# A minibinder against tritrans,polycis-undecaprenyl-diphosphate synthase

The target was tritrans,polycis-undecaprenyl-diphosphate synthase (geranylgeranyl-diphosphate specific).

Target sequence: MAVESVRNGNGGIKSDAIRRALNFVGWARGRAYTAYEKQLKEEIAARKLPEHVAIIMDGNRRYARKLGLSTDEGYDYGAGITERVIEWCFEYGVKQLTLYAFSIENFSRTEEELEKLFELMRTEFDKICVDERFHKNEVHMRVIGNISLLPESVRAAIRRAEAATERYTKFTLFVAVAYSGRMEIVDSMRLIAHLVQRGLLAPEEIDEETIARHLYISQIAEETDAASSGAKTPVDLIIRTGGELRISNFVPWQALGNECTAYFCAPFWPEFRRLDLLRAIRTYQEREDERRPRSPSRVSDLKRLLRRDA

Starting binder sequence: MKDLPFVDEFEDIEEAKAEIREALEITIADLESGIERFPIPGEEGKYLNKEETEDFIKFLKRQL

This is the structural model for those sequences.
Amino acid sequence: MAVESVRNGNGGIKSDAIRRALNFVGWARGRAYTAYEKQLKEEIAARKLPEHVAIIMDGNRRYARKLGLSTDEGYDYGAGITERVIEWCFEYGVKQLTLYAFSIENFSRTEEELEKLFELMRTEFDKICVDERFHKNEVHMRVIGNISLLPESVRAAIRRAEAATERYTKFTLFVAVAYSGRMEIVDSMRLIAHLVQRGLLAPEEIDEETIARHLYISQIAEETDAASSGAKTPVDLIIRTGGELRISNFVPWQALGNECTAYFCAPFWPEFRRLDLLRAIRTYQEREDERRPRSPSRVSDLKRLLRRDA
Amino acid sequence: MKDLPFVDEFEDIEEAKAEIREALEITIADLESGIERFPIPGEEGKYLNKEETEDFIKFLKRQL
């Protein structure tokens, strides 16, 4: 911080030499960190990317308590990070993101907290209508969940945001609100049962693909004129912040059936950083390398291992 | 140091490599001591966590 002044001739000369050496080390490690971050981005870009990333944004309330802030302030900080993560996903070439914004279980919170969350939702969805980043990047946004449980003002904001982004195809954002993964499966089963009742589907024709086609994202993808959106139901990577090592009631069919990579990290959602996202993507890529059939060069590696003498 | 392009900015690349190698070795030792966390450049008051520090150490060691 402050440059140490020369106090004695001899002491000042040695102190100056030591200070210059420490400055060089500080400079070198800073440049090395920049190179590390750039290399990580390049490594990620050169390998297969997760096409569909899902995030459980946990820890807003705990972040607020940790810092002596109100819960409203915690949610505001969390919303700011959400906006950054959408940009980072787009920057890195992740084309589809599902955010777990509000679960069915969240309705058990106090009326005061719920009112603030609904106000935040209104605000954030209306911001999408005029947000230059959403329009420049052609972000298609849709809400999934049982939105009939939400106040009309929130539902109206959702409809406005969906209409404002309806034609975009470069990046797809699903926001899970009033969402229950178990109820999504129930809803799928009800659609299928109706088809069987009408004679449009035989019970023997029901398979895993039948269920997948009747989940929320699949139904939305069938409705849109933007066929190029390419919305996908399988989840490749789930990220959960806040230190919990569980997925909860979020995208159970889409994750389990796809054997998605799960990335759990300690930061609360407002503390989530670009590097956390990059590391999550790298984790997916490492798992994909282990899962995929090996190339002919892998056969060569195995021959070397089998020829090992000691 | 193949992943450190800033080394090429020096007139005496071999002398620069020696000085930078020493700086990296000092940095690795500091990070492994656990006494101070690495401040994230450009982000006031933010530091690498444990997992990020370990990964950065791996990167630094590959340059030696």

Every structure and every verdict on binding came from prediction, not measurement.

## The third helix and target Y36

Round 1 combined E51→I and F59→L in the binder's third helix, and the predicted result was, in short, far worse. In the starting design, which served as the parent, E51 formed a salt bridge with target R279, while F59 lay against target A35, Y36 and Q39. The variant gave up both a charge and an aromatic ring, and it could not be placed reliably on the target. Either loss might have been responsible.

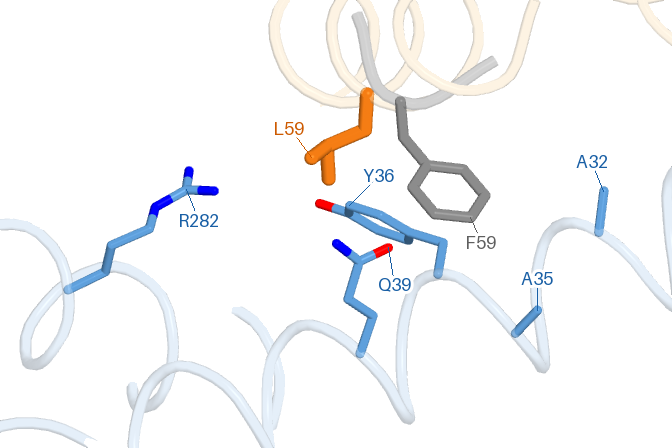
F59→L overlaid on the parent's pose, with the old side chain in gray, the new one in orange and target A32, A35, Y36, Q39 and R282 in blue. Throughout, dashed lines are the polar contacts of just the one model drawn; the text counts only contacts that most of the models share.

In round 2, the variant carrying E51→L and F59→L was predicted to lose much of the parent's affinity. Leucine at position 51 could no more pair with target R279 than isoleucine could, and again no dependable binding mode emerged. The shape of the hydrophobic replacement made no evident difference, although the shared change at position 59 could have masked one.

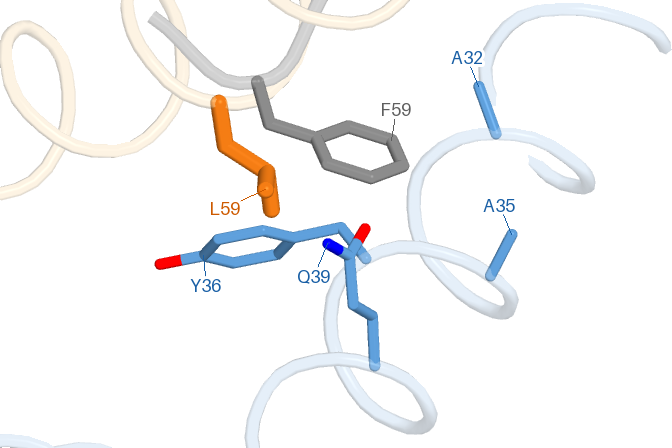
F59→L overlaid on the parent's pose, beside target A32, A35, Y36 and Q39.

In round 3, the F59→L substitution alone sharply reduced predicted affinity. The binder's position was again uncertain. Leucine is hydrophobic but lacks the broad, flat face of phenylalanine, which was probably needed to cover target A35, Y36 and Q39. Since this change sufficed for a large loss, the preceding rounds said little about E51. None of these variants was kept.

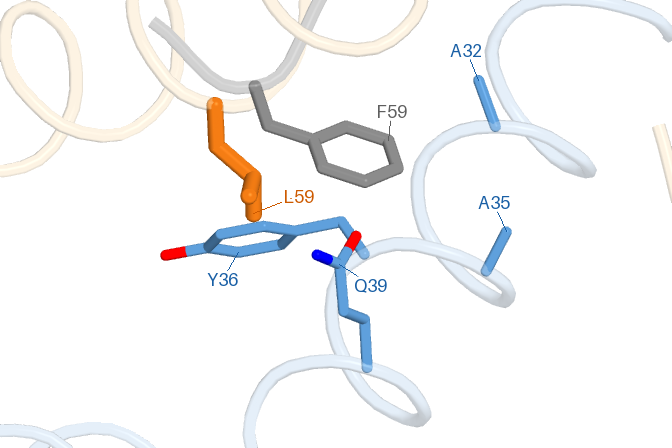
The single substitution F59→L on the parent's pose, with target A32, A35, Y36 and Q39.

## Along the target helix from F24 to Q39

Round 4 placed E9→I in the binder's first helix, and the modelled complex was likely far looser than the parent's. E9 had formed a salt bridge with target R31. A hydrophobic, β-branched residue may have been ill suited to a helical site beside a charged group, but without a trustworthy structure the cause remained open.

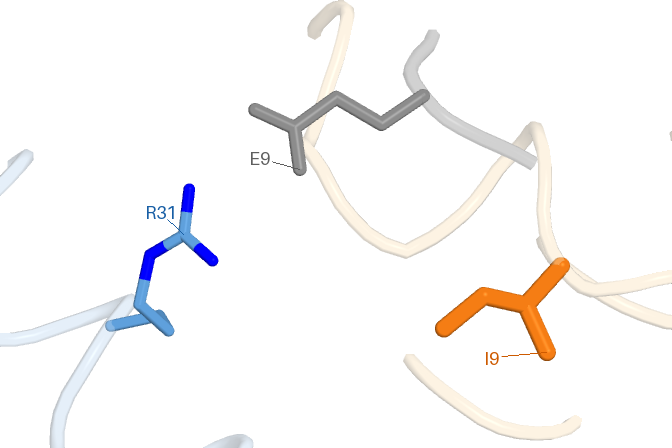
E9→I overlaid on the parent's pose, next to target R31.

Round 5 paired D3→F in the binder's opening loop with T27→N in its second helix, and the prediction was simply much worse. In the parent, D3 rested against target Q39, and T27 both hydrogen-bonded to and packed against target R29. Asparagine can form hydrogen bonds but lacks threonine's methyl group, while phenylalanine added nonpolar bulk near a polar residue. The variant had no convincing pose, and the two effects could not be separated.

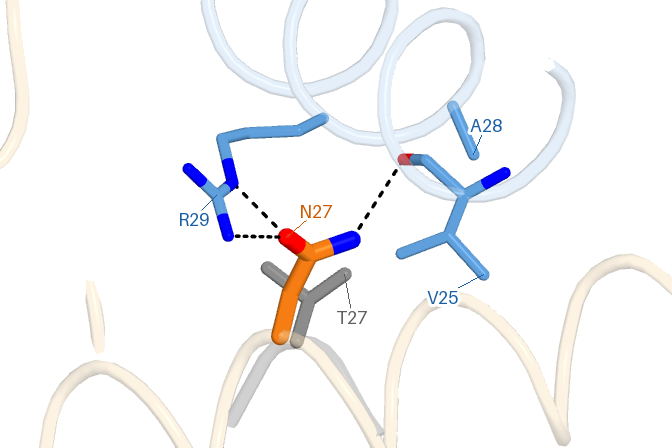
T27→N with target V25, A28 and R29.

In round 6, the I20→K variant of the binder suffered a large loss of computed affinity. I20, in the second helix, had made a nonpolar contact with target F24. Lysine presumably brought a charge to a spot better kept away from water, though the variant's placement was too uncertain to show this.

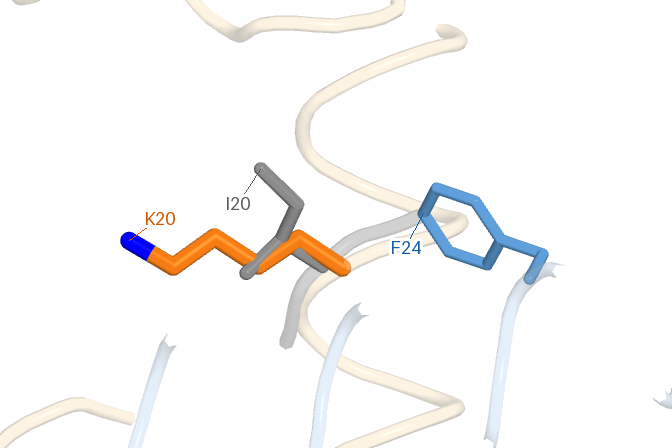
I20→K beside target F24.

In round 7, the F56→I substitution in the binder's third helix greatly reduced predicted affinity. F56 had nestled among target A32, Y33 and Y36, where a small alanine and two tyrosines made a natural seat for a ring. Isoleucine probably filled that seat poorly, and no reliable complex was obtained.

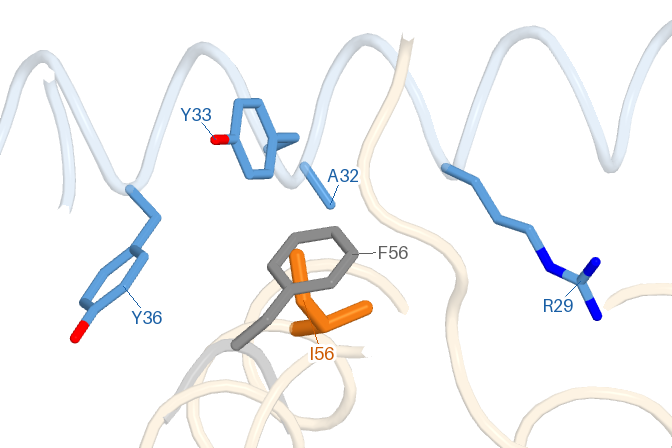
F56→I among target R29, A32, Y33 and Y36.

Round 8 combined F6→D in the binder's first helix with D30→L in its second, giving a complex expected to be much looser than the parent's. F6 had lain against target W27 and R31, and D30 had formed a salt bridge with target R29. The pair put a charge where a ring had packed and a hydrocarbon where a charge had paired. Either could have left the binder without a well-defined pose. The starting design remained the parent.

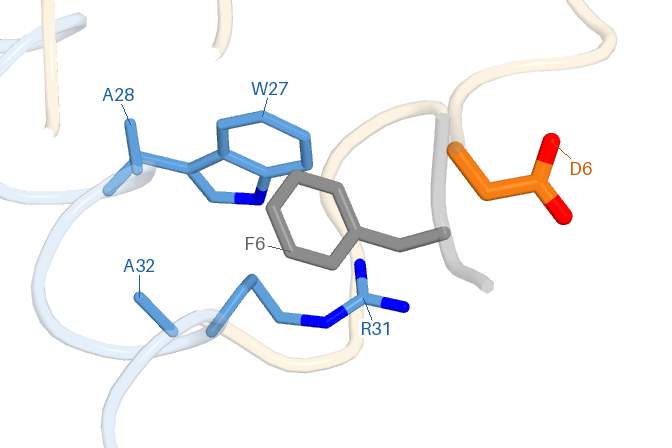
F6→D overlaid on the parent's pose, with target W27, A28, R31 and A32.

## Around target R279, R31 and K38

Round 9 introduced N49→D in the loop before the binder's third helix, and the predicted outcome was, in a word, better. N49 had only grazed target P267 and D276, whereas D49 formed a salt bridge with target R279. Aspartate is nearly the same size as asparagine, so the added charge was the likely cause.

Nearby, binder K46 gained hydrogen bonds to the backbone of target P270 and F272 and packed against target E271, while binder D3 lost its packing against target Q39. This variant became the parent.

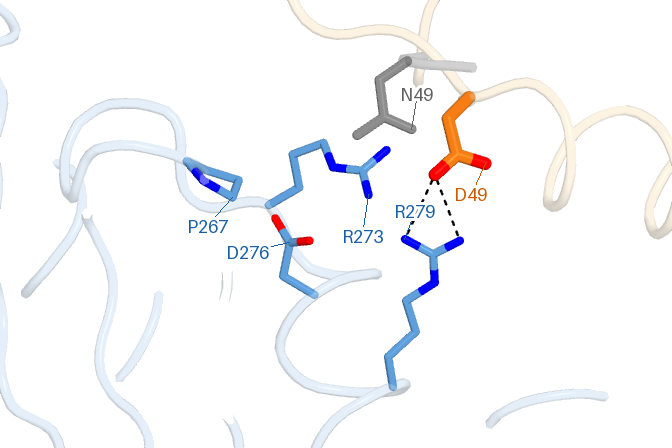
N49→D with target P267, R273, D276 and R279.

In round 10, the variant carrying P5→D and E9→D in the first helix gained predicted affinity. P5 had made no lasting contact, but D5 formed a salt bridge with target K38. The shorter D9 gave up the bridge to target R31 and only brushed it, and binder E43 came close to the like charge of target E37.

The new pairing with K38 plausibly outweighed these costs, although neither substitution was tested alone. The bridge to R31 was evidently dispensable in this setting, so the trouble with E9→I may have lain in isoleucine itself. Both substitutions were carried forward.

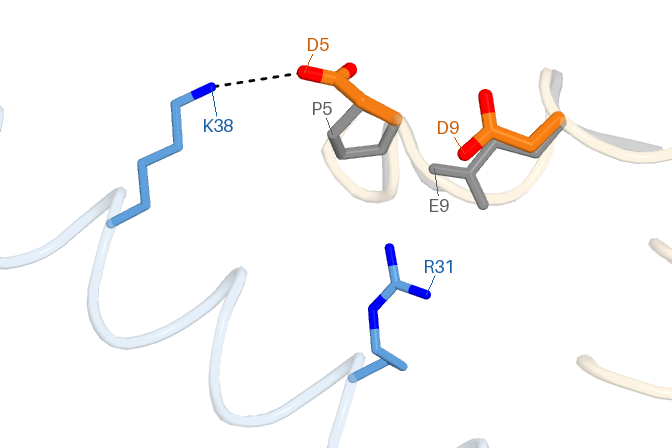
E9→D and P5→D with target R31 and K38.

## The surface from target V25 to Y36

In round 11, the F56→I substitution was repeated on the new parent and again cut predicted affinity severely. Without the ring against target A32, Y33 and Y36, the binder could not be positioned with confidence. The salt bridges gained elsewhere apparently could not stand in for this packing.

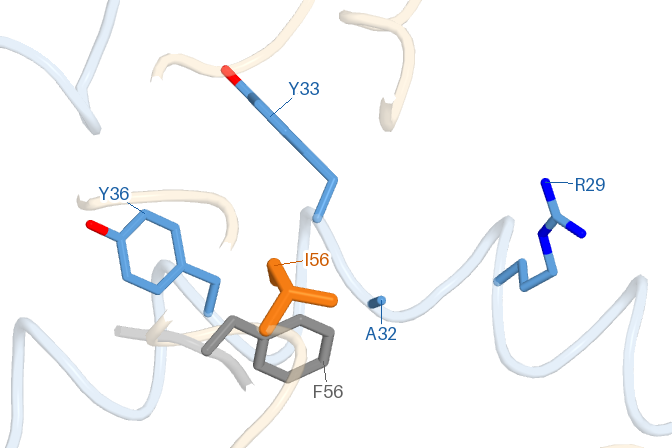
F56→I with target R29, A32, Y33 and Y36.

Round 12 combined D3→E in the binder's opening loop with I26→T in its second helix, and the modelled complex was likely far looser than the parent's. D3 by then only skimmed target A35 and Q39, whereas I26 sat against target V25. Putting a smaller, polar threonine at that nonpolar contact seemed the likelier cause, but the variant's pose was unreliable and neither change was isolated. Both were discarded.

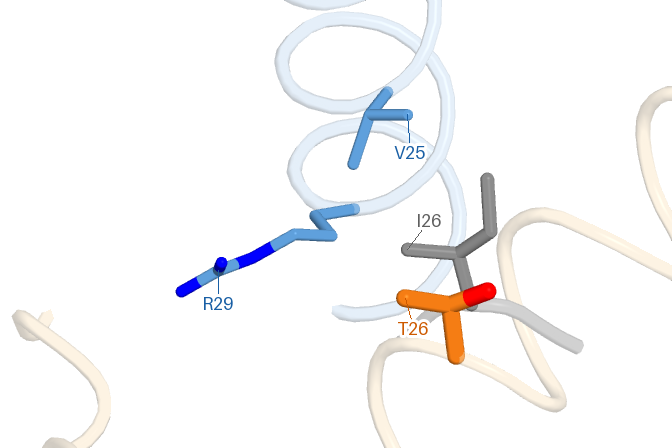
I26→T beside target V25 and R29.

## The third helix and target R273 and R279

Round 13 shortened an acidic side chain of the binder with E51→D, and the computed verdict was far worse. D51 kept the salt bridge to target R279, and binder D55 gained one to target R282. In the binder's loop, E43 lost its packing on target R273 but also moved clear of target E37, and K46 lost its hydrogen bond to the backbone of target F272.

The shorter side chain may have shifted the binder in reaching R279, but these mixed changes did not explain so large a loss. E51 was retained.

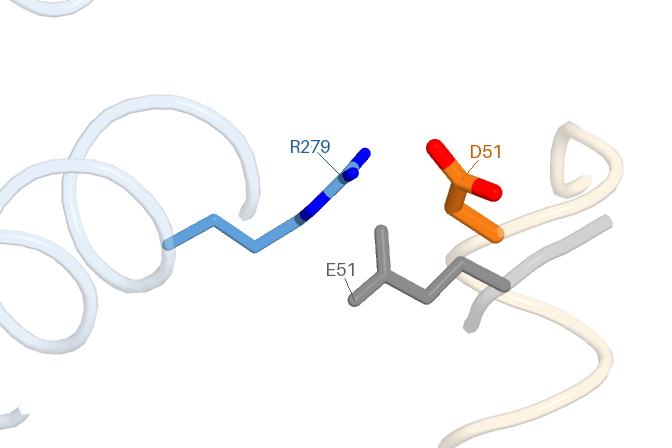
E51→D beside target R279.

In round 14, the neighbouring substitution E52→D enhanced predicted affinity for the target. Like E52, D52 formed salt bridges with target R273 and R279 and lay against target L275, although it no longer packed on R279. Binder E51 took up packing on that arginine, and binder D49 gained a salt bridge with target R273. The shorter side chain seemed to let the acidic cluster fit more closely around the arginines, and the variant became the parent.

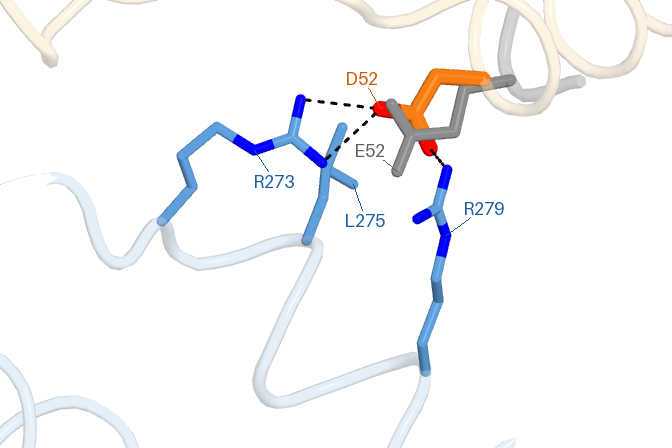
E52→D with target R273, L275 and R279.

## Around target F24 and W27

In round 15, the variant with F10→Y in the loop after the first helix and A23→I in the second helix lost predicted affinity. F10 had packed against target W27, whereas Y10 lay against target F24. I23 kept alanine's contacts with target F24 and V25 and also reached target A28.

Elsewhere, binder L4 came away from target A32, binder I26 left target V25, and binder D5 lost its salt bridge with target K38. The added bulk may have displaced these neighbours, though neither substitution could be blamed alone. The pair was not kept.

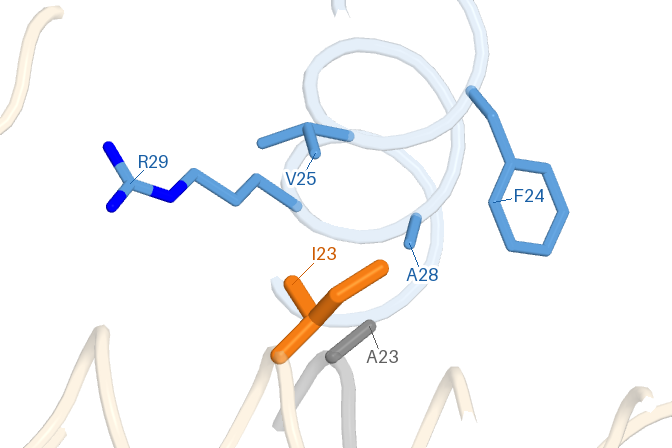
A23→I with target F24, V25, A28 and R29.

## The whole interface

The best design came from round 14 and carried P5→D, E9→D, N49→D and E52→D. It was predicted to bind far better than the starting design, and its interface was modelled with confidence.

Final binder sequence: MKDLDFVDDFEDIEEAKAEIREALEITIADLESGIERFPIPGEEGKYLDKEDTEDFIKFLKRQL

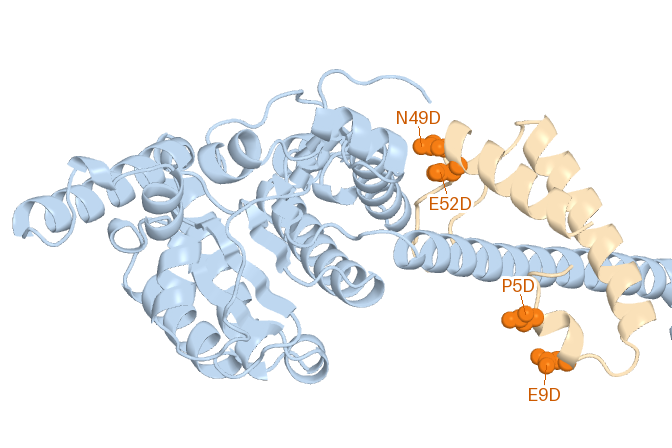
The final complex, with the target in pale blue, the binder in pale orange and the side chains that differ from the start as orange spheres.

The predictions favored a binder that covered the target helix from F24 to Q39 with closely fitted nonpolar side chains. The clearest needs were aromatic rings at binder positions 56 and 59, around target Y36, and a hydrophobic residue at position 20, against target F24. Binder F6, F10, A23 and I26 extended this surface, while T27 and D30 engaged target R29, though these were changed only in pairs.

Around that core, the predictions favored acidic residues facing the target's basic ones: aspartate at binder positions 49 and 52 and glutamate at 51 for the R273 and R279 patch, and probably aspartate at 5 for K38. Length mattered as well as charge, since the same shortening helped at 52 and hurt at 51. They disfavored trading the core rings for aliphatic side chains, placing lysine at 20 or isoleucine at 9, and enlarging positions 10 and 23 together.